The starting design was a 63-residue minibinder that laid two helices against porphobilinogen deaminase from Chlorobium phaeobacteroides. All structures and binding effects described here were predicted by computation, not measured.

Target sequence: MKKQLIIGTRSSPLALWQAEFTKAELSRHYPELDITLKLVKTTGDVLLDSPLSKIGDMGLFTKDIEKHLIAKEIDLAVHSLKDVPTSTPEGLIITSFTEREDTRDVIISRSGETLLNLPQNARIATSSLRRMSQLLSMRPDFEICDIRGNLNTRFKKFDEGEFDAMMLAYAGVFRLKFSDRISEILPHDVMLPAVGQGALGIETRVDDEQTREIVRILNHSNTEYCCRAERALLRHLQGGCQIPIGAYASFKNGTLKLLAFVGSVNGKIGLRNEITKTGLVSPEQAEEAGIELAKELLKQGADEILSEIRKTR

Starting design: SLEEAIEKLPKTMEMFKNRIEQIISENGGKLTFYVKQQIGIQLRYYKYYKEKTLKKIEELLKQ

The two are predicted to dock like this:
Amino acid sequence: MKKQLIIGTRSSPLALWQAEFTKAELSRHYPELDITLKLVKTTGDVLLDSPLSKIGDMGLFTKDIEKHLIAKEIDLAVHSLKDVPTSTPEGLIITSFTEREDTRDVIISRSGETLLNLPQNARIATSSLRRMSQLLSMRPDFEICDIRGNLNTRFKKFDEGEFDAMMLAYAGVFRLKFSDRISEILPHDVMLPAVGQGALGIETRVDDEQTREIVRILNHSNTEYCCRAERALLRHLQGGCQIPIGAYASFKNGTLKLLAFVGSVNGKIGLRNEITKTGLVSPEQAEEAGIELAKELLKQGADEILSEIRKTR
Amino acid sequence: SLEEAIEKLPKTMEMFKNRIEQIISENGGKLTFYVKQQIGIQLRYYKYYKEKTLKKIEELLKQ
Repeated sequence: MKKQLIIGTRSSPLALWQAEFTKAELSRHYPELDITLKLVKTTGDVLLDSPLSKIGDMGLFTKDIEKHLIAKEIDLAVHSLKDVPTSTPEGLIITSFTEREDTRDVIISRSGETLLNLPQNARIATSSLRRMSQLLSMRPDFEICDIRGNLNTRFKKFDEGEFDAMMLAYAGVFRLKFSDRISEILPHDVMLPAVGQGALGIETRVDDEQTREIVRILNHSNTEYCCRAERALLRHLQGGCQIPIGAYASFKNGTLKLLAFVGSVNGKIGLRNEITKTGLVSPEQAEEAGIELAKELLKQGADEILSEIRKTR
Repeated sequence: SLEEAIEKLPKTMEMFKNRIEQIISENGGKLTFYVKQQIGIQLRYYKYYKEKTLKKIEELLKQ
């Protein structure tokens, strides 16, 4: 049966890689399916002067593509899942969570230094509160510097700039073939990743049953359990603004383990906890585990940490 | 170099020992839940870098 699908994508190299990967995988399973990419341009005013802590949860990076979904100008959108707000717009759904890439963060340093070996007061480029909090917990002397743009733009700014190091997600670095630039891969014991890091989320209209059925072939069950647990945790904690939180879930043989971290922006206070659930038979149970861990963190003092962040942000 | 890697072991330990002592001192010597959480975070970092340094030394000894 022949059907046309239109994938909405941004023009960045990583977004194009993700869209082309998705097209290739769907074509392999549905060789008669006519799949085309549609470039969706962001407006020049999308990034406000507001701190990323105030704009990250607003879906700044996904709203333009989601408008095209709602207008039926595209049939699916492919996202880095960490960029998708934990609540999607009315009428849209994440239909598939693709098989997860390595979730870890990496260090790109000028001369190959590890975090421990960077000089006193080293300048570390990142705009992520999650990374800032955990970096300052490990090296309170670091100067955290703002950096924005797509992955290629960040490499250019790093190479031309005065930064000693920058932090990126392994998945993007690997996919765009920049792995030789990696100086250090940070384990989850040292740096918990962003919620959903390493996974792609494929977003469709809820009422588009044909597209949802086609896209479901790309869903990876274990990744769905992990990401839904992480997203439920974040949704319960965040209260409408970006917070310094890291999380990582693993799921195997019905057993979910979820690690989480909530910290102050300056790195002086951190809370880390975990939950393990066995015998899970649905992703909804993974979400329940995420909510349970979020409630435990709030009882342990995460509410005070988050209150302080909201007062100053 | 092997000599540089060996020198890192005591320097790394001293750095994290001093941080843990500072955390305790800045909190009046009390081991509250929050203080224990901060110490635990520093211990995770120390374990990672100690293991990485030891692994590097082992690799250099094979050359």

The binder's second helix supplied most of the interface. At one end, Phe33, Tyr34 and Gln37 covered the target's Ile269, Leu271 and Gln300. In the middle, Gln38 and Gln42 hydrogen-bonded to the target's backbone. Farther along, Tyr45, Tyr48 and Tyr49 met the target's Leu116, Met138, Glu184 and Val190. The first helix contributed Thr12 and Met15, both against Leu116. Throughout, residues numbered above 100 belong to the target.

## Design 1: Q37D and Y48N

With Q37D and Y48N, the complex was predicted to form far less readily. Gln37 had rested on the target's Leu271, while Tyr48 had covered Pro187 and Val190 and hydrogen-bonded to Glu184. The shorter replacements probably could not span those gaps, but no reliable pose emerged to show this. The start remained the running best.

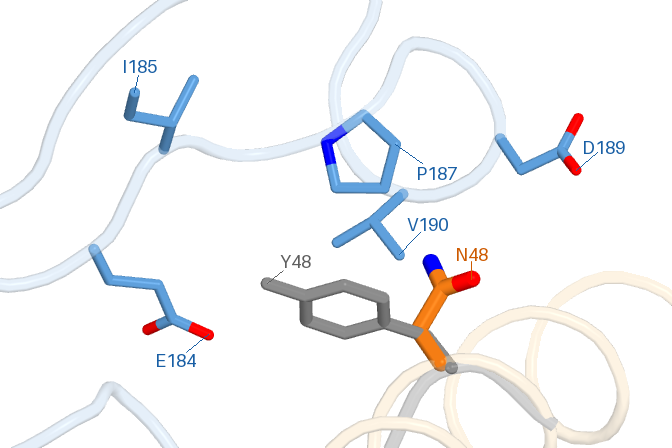
Y48N overlaid on the earlier pose, with the old side chain gray, the new one orange, and target residues including Glu184, Pro187 and Val190 blue. In every panel, a dashed line is a polar contact in that particular model; some don't hold up in repeat predictions, and the text doesn't count them.

## Design 2: R19F and I41H

The computed result for R19F and I41H was essentially unaltered binding. Phe19 lost the arginine's hydrogen bond to the target's Met138 backbone. His41 kept the contact with Gly270, bonded to its backbone and reached Phe261. Loss and gain may have cancelled, and neither mutation was kept.

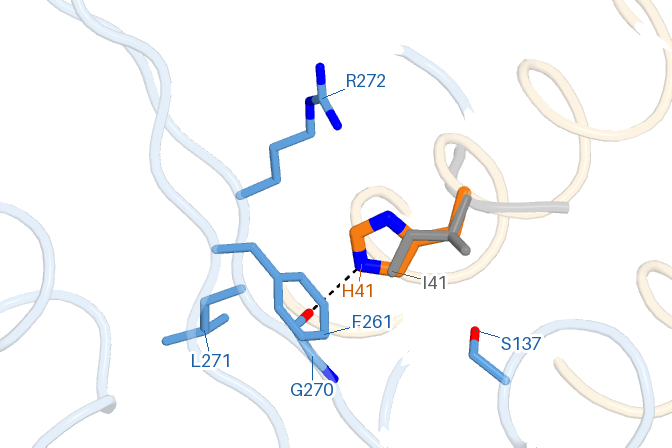
I41H beside the target's Phe261 and Gly270.

## Design 3: Q37G and Y48E

The predicted binding outlook for Q37G and Y48E was strongly negative. The binder could not be placed with confidence, so any explanation is inferred. Glycine removes the side chain that lay on the target's Leu271 and tends to destabilize helices, while glutamate would bring a negative charge toward Glu184.

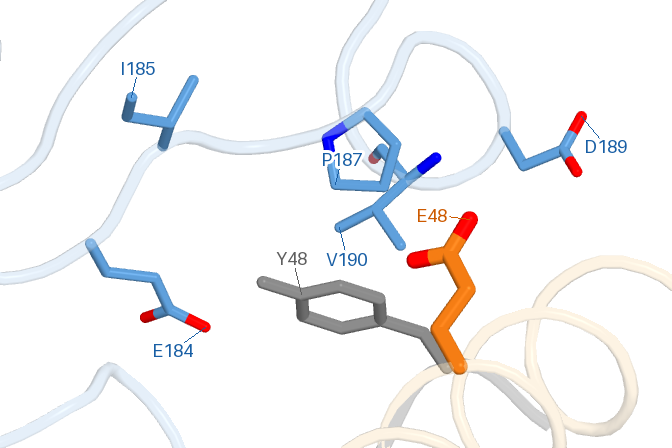
Y48E overlaid on the earlier pose, near the target's Glu184, Pro187 and Val190.

## Design 4: Y45M and Y49W

Modelled binding by the Y45M and Y49W variant trailed far behind that of the running best. Tyr45 had lain against the target's Met138 and Val190, and Tyr49 against Leu116 and Glu184. Both replacements are hydrophobic, which suggests that shape mattered too, although no dependable pose was available to check.

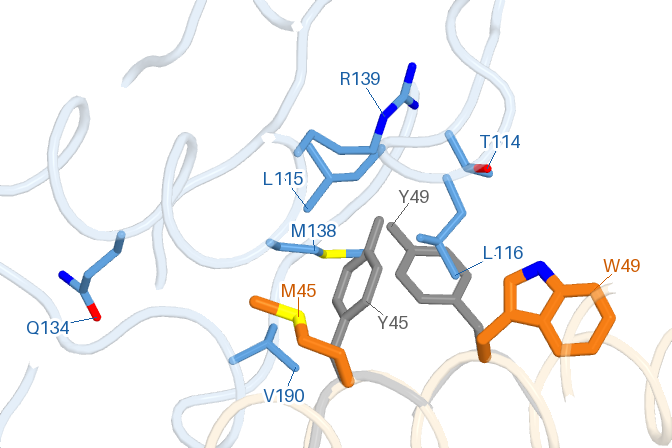
Y45M and Y49W near the target's Leu116, Met138 and Val190.

## Design 5: F16I and Q38R

For F16I and Q38R, predicted binding was lower. Ile16 lost the phenylalanine's faint contact with the target's Leu116. Gln38 had touched Ile269 and bonded to the Gly270 backbone, whereas Arg38 lay against Lys268, where the like charges may have been unfavorable.

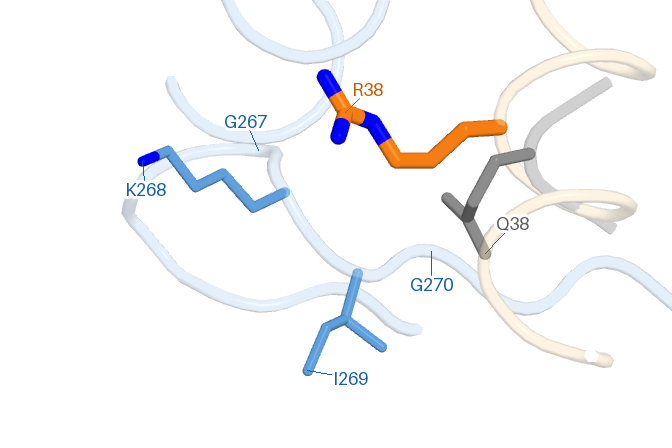
Q38R beside the target's Lys268, Ile269 and Gly270.

## Design 6: R19E and Y49F

With R19E and Y49F, the modelled complex formed about as readily. Glu19 made no lasting contact, and Phe49 stayed on the target's Leu116 while losing Glu184. Apparently neither Arg19 nor the Tyr49 hydroxyl was essential. The start was still the running best.

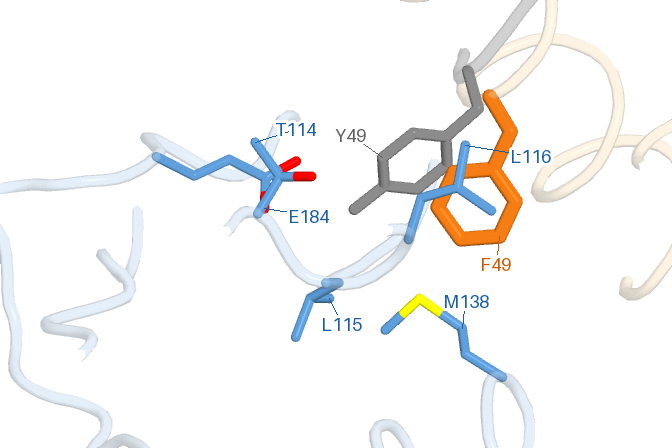
Y49F near the target's Leu116 and Glu184.

## Design 7: Q42M

Q42M was computed to bind more tightly. Methionine exchanged a hydrogen bond to the target's Ser137 backbone for packing against that residue. On the first helix, Met15 reached Arg139, Phe16 reached Met138, and Arg19 bonded to the Ser137 backbone. This broader engagement may explain the gain, and the design became the running best.

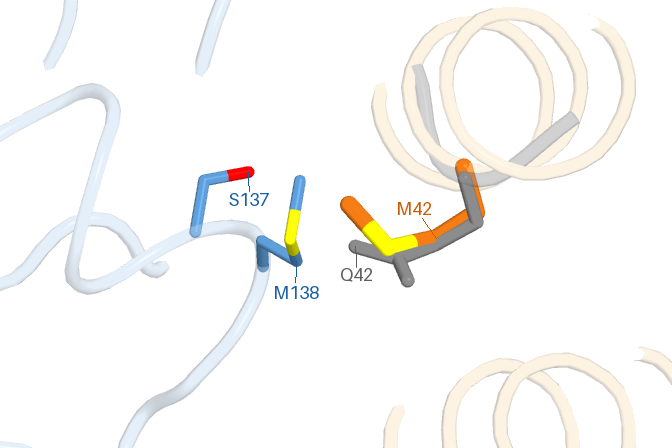
Q42M beside the target's Ser137 and Met138.

## Design 8: R19W and Q38E

R19W with Q38E had a sharply negative predicted outlook for binding. In the running best, Arg19 had contacted the target's Ser137 and Pro140, and Gln38 had bonded to Ser137 and the backbone of Gly267 and Gly270. The new pose was uncertain, but tryptophan may have been too bulky, and charged glutamate cannot donate hydrogen bonds as glutamine does.

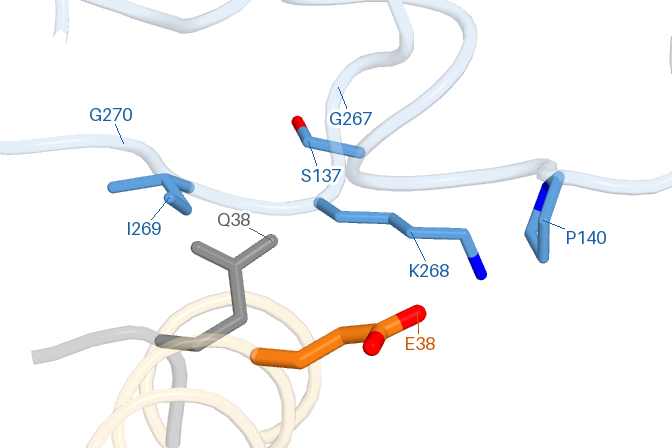
Q38E among the target's Ser137, Gly267 and Gly270.

## Design 9: Q38H and Y49V

Predicted binding by the Q38H and Y49V variant fell short of the running best. His38 bonded to the target's Ser137 backbone and leaned on Lys268. Val49 retained Leu116 but no longer reached Met138 or Glu184, and the binder's Met15 and Phe16 came off Leu116. Valine may have been too small for this patch.

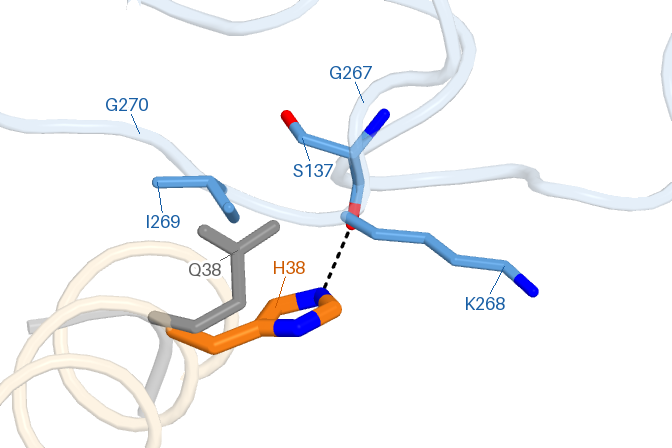
Q38H near the target's Ser137 and Lys268.

## Design 10: M15R and Q38L

For M15R and Q38L, expected binding was much lower. Met15 had rested on the target's Leu116 and Arg139, so arginine would put one positive charge near another. Leucine could not keep the hydrogen bonds of Gln38. With paired mutations and no trustworthy pose, this design could not establish which was responsible.

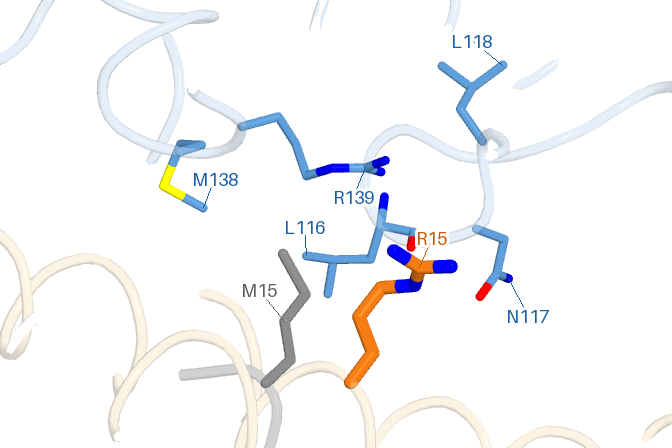
M15R near the target's Leu116 and Arg139.

## Design 11: Y49W

With Y49W alone, the complex was predicted to form far less readily. Tryptophan kept the target's Leu116 but lost Met138 and Glu184. The binder's Met15, Phe16 and Met42 also lost the packing gained in design 7, suggesting that the larger ring disturbed the fit of both helices.

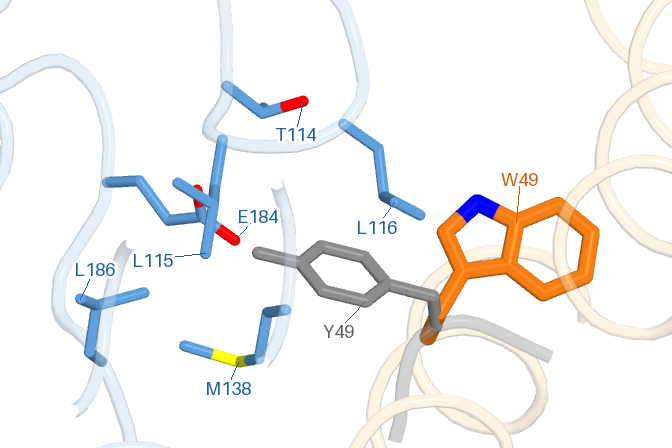
Y49W among the target's Leu116, Met138 and Glu184.

## Design 12: F33L

Computation gave much weaker binding for F33L. Phe33 had covered the target's Leu271 and Gln300, but leucine only grazed Gln300. The binder shifted, with Tyr34 and Gln37 leaving Leu271 and Tyr34 moving onto Lys268 and Gly270. The broad ring seems to have anchored this end of the second helix.

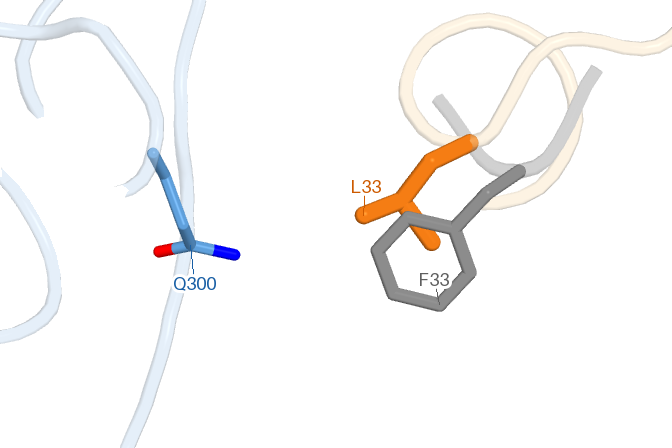
F33L near the target's Gln300, with the old binder overlaid on the new pose.

## Design 13: M42N and Y45F

The modelled binding outlook for M42N and Y45F was positive. Asn42 restored a hydrogen bond to the target's Ser137 backbone. Phe45 gave up the tyrosine's bond to the Gln134 backbone but stayed on Met138 and Val190, nonpolar partners that plausibly suit a plain ring. The binder's Tyr49 also gained a bond to the Leu116 backbone. Either mutation could have helped, and both entered the running best.

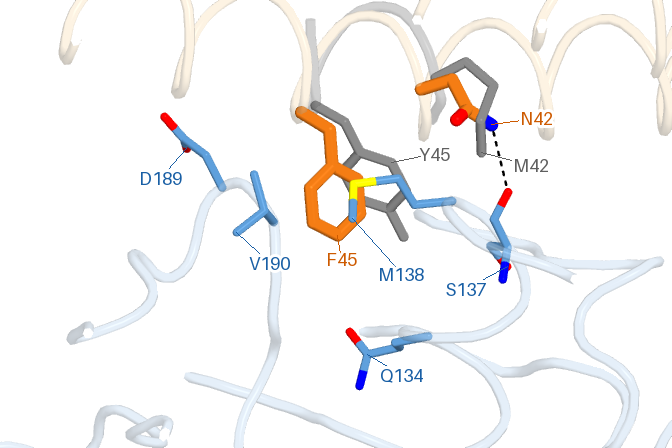
M42N and Y45F beside the target's Ser137, Met138 and Val190.

## Design 14: Q22Y and F45M

The Q22Y and F45M variant lagged far behind the running best in predicted binding. Gln22 had only brushed the target's Pro140, and Tyr22 found no stable partner. Met45 kept Met138 but lost Val190, while the binder's Phe16 and Arg19 also shed contacts. As in design 4, the missing ring at position 45 was a plausible cause, though not an isolated one.

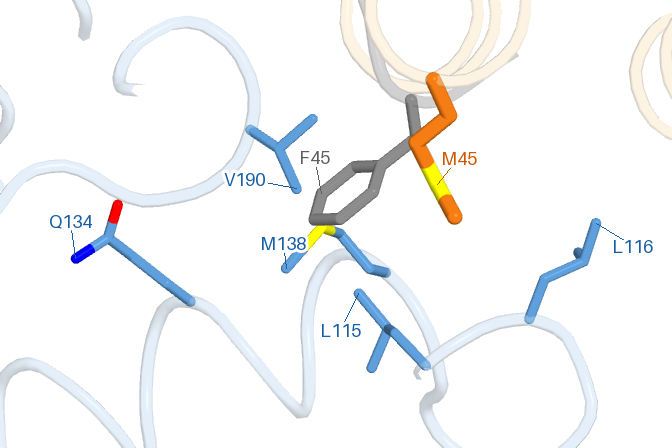
F45M near the target's Met138 and Val190.

## Design 15: K8Y and F16V

For K8Y and F16V, computed binding held steady. Lys8 had scarcely reached the target's Asn117, whereas Tyr8 hydrogen-bonded to it and lay against Leu116. Val16 lost the phenylalanine's contacts with Leu116 and Met138. These first-helix changes may have offset each other, and neither was retained.

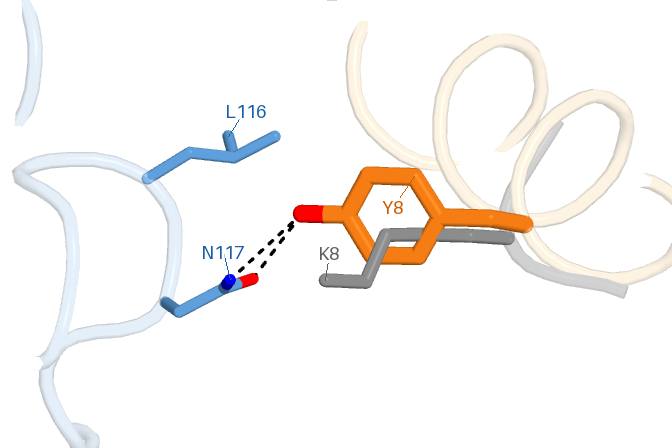
K8Y beside the target's Leu116 and Asn117.

## Design 16: M15F and Q38L

With M15F and Q38L, the complex was expected to form more readily. Met15 had touched only the target's Leu116, but Phe15 extended across Met138 and Arg139 too. Leu38 gave up backbone hydrogen bonds and nestled against Ser137 and Lys268. Burying more nonpolar surface probably helped, and both mutations joined the running best. Leucine's acceptance here also points toward Arg15 as the problem in design 10.

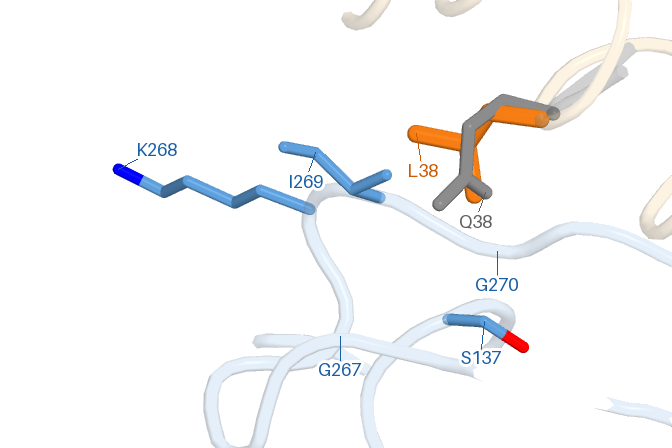
Q38L beside the target's Ser137 and Lys268.

## Design 17: K52R

The predicted binding outlook for K52R was neutral. Lys52 had formed a salt bridge with the target's Glu184, while arginine merely skimmed Thr114, Ser183 and Glu184. That bridge apparently contributed little, and lysine stayed.

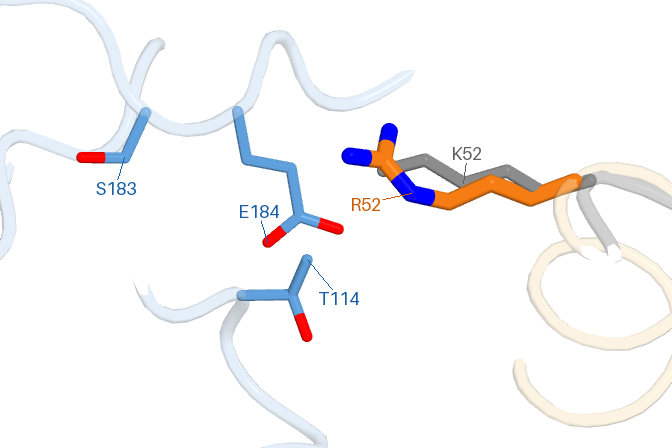
K52R near the target's Thr114, Ser183 and Glu184.

## What the target wants from a binder

Design 16 was the best overall, with predicted binding far above that of the start, from which it differed by M15F, Q38L, Q42N and Y45F.

Final design: SLEEAIEKLPKTMEFFKNRIEQIISENGGKLTFYVKQLIGINLRFYKYYKEKTLKKIEELLKQ

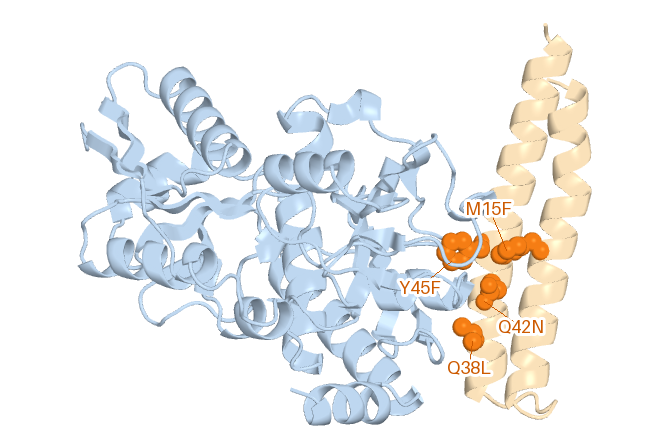
The final complex, with the target pale blue, the binder pale orange, and side chains that differ from the start as orange spheres.

The predictions favored aromatic residues at both ends of the second helix's binding face: Phe33 on the target's Leu271 and Gln300, Phe45 on Met138 and Val190, Tyr48 across Glu184 and Pro187, and tyrosine or perhaps phenylalanine at position 49 on Leu116. The evidence was firmest at positions 33 and 49, which were mutated alone.

Between these anchors, the predictions favored Leu38 and Asn42 beside the target's Ser137, although methionine also improved on glutamine at 42. On the first helix they favored Phe15, spanning Leu116, Met138 and Arg139. The retained mutations arrived in pairs, so their individual contributions remained uncertain. Binder positions 8, 41 and 52 appeared more tolerant.

The clearest things to avoid were leucine at 33 and tryptophan at 49. Paired mutations also argued against removing the rings at 45, 48 or 49, and against placing a positive charge at 15 or either charge at 38.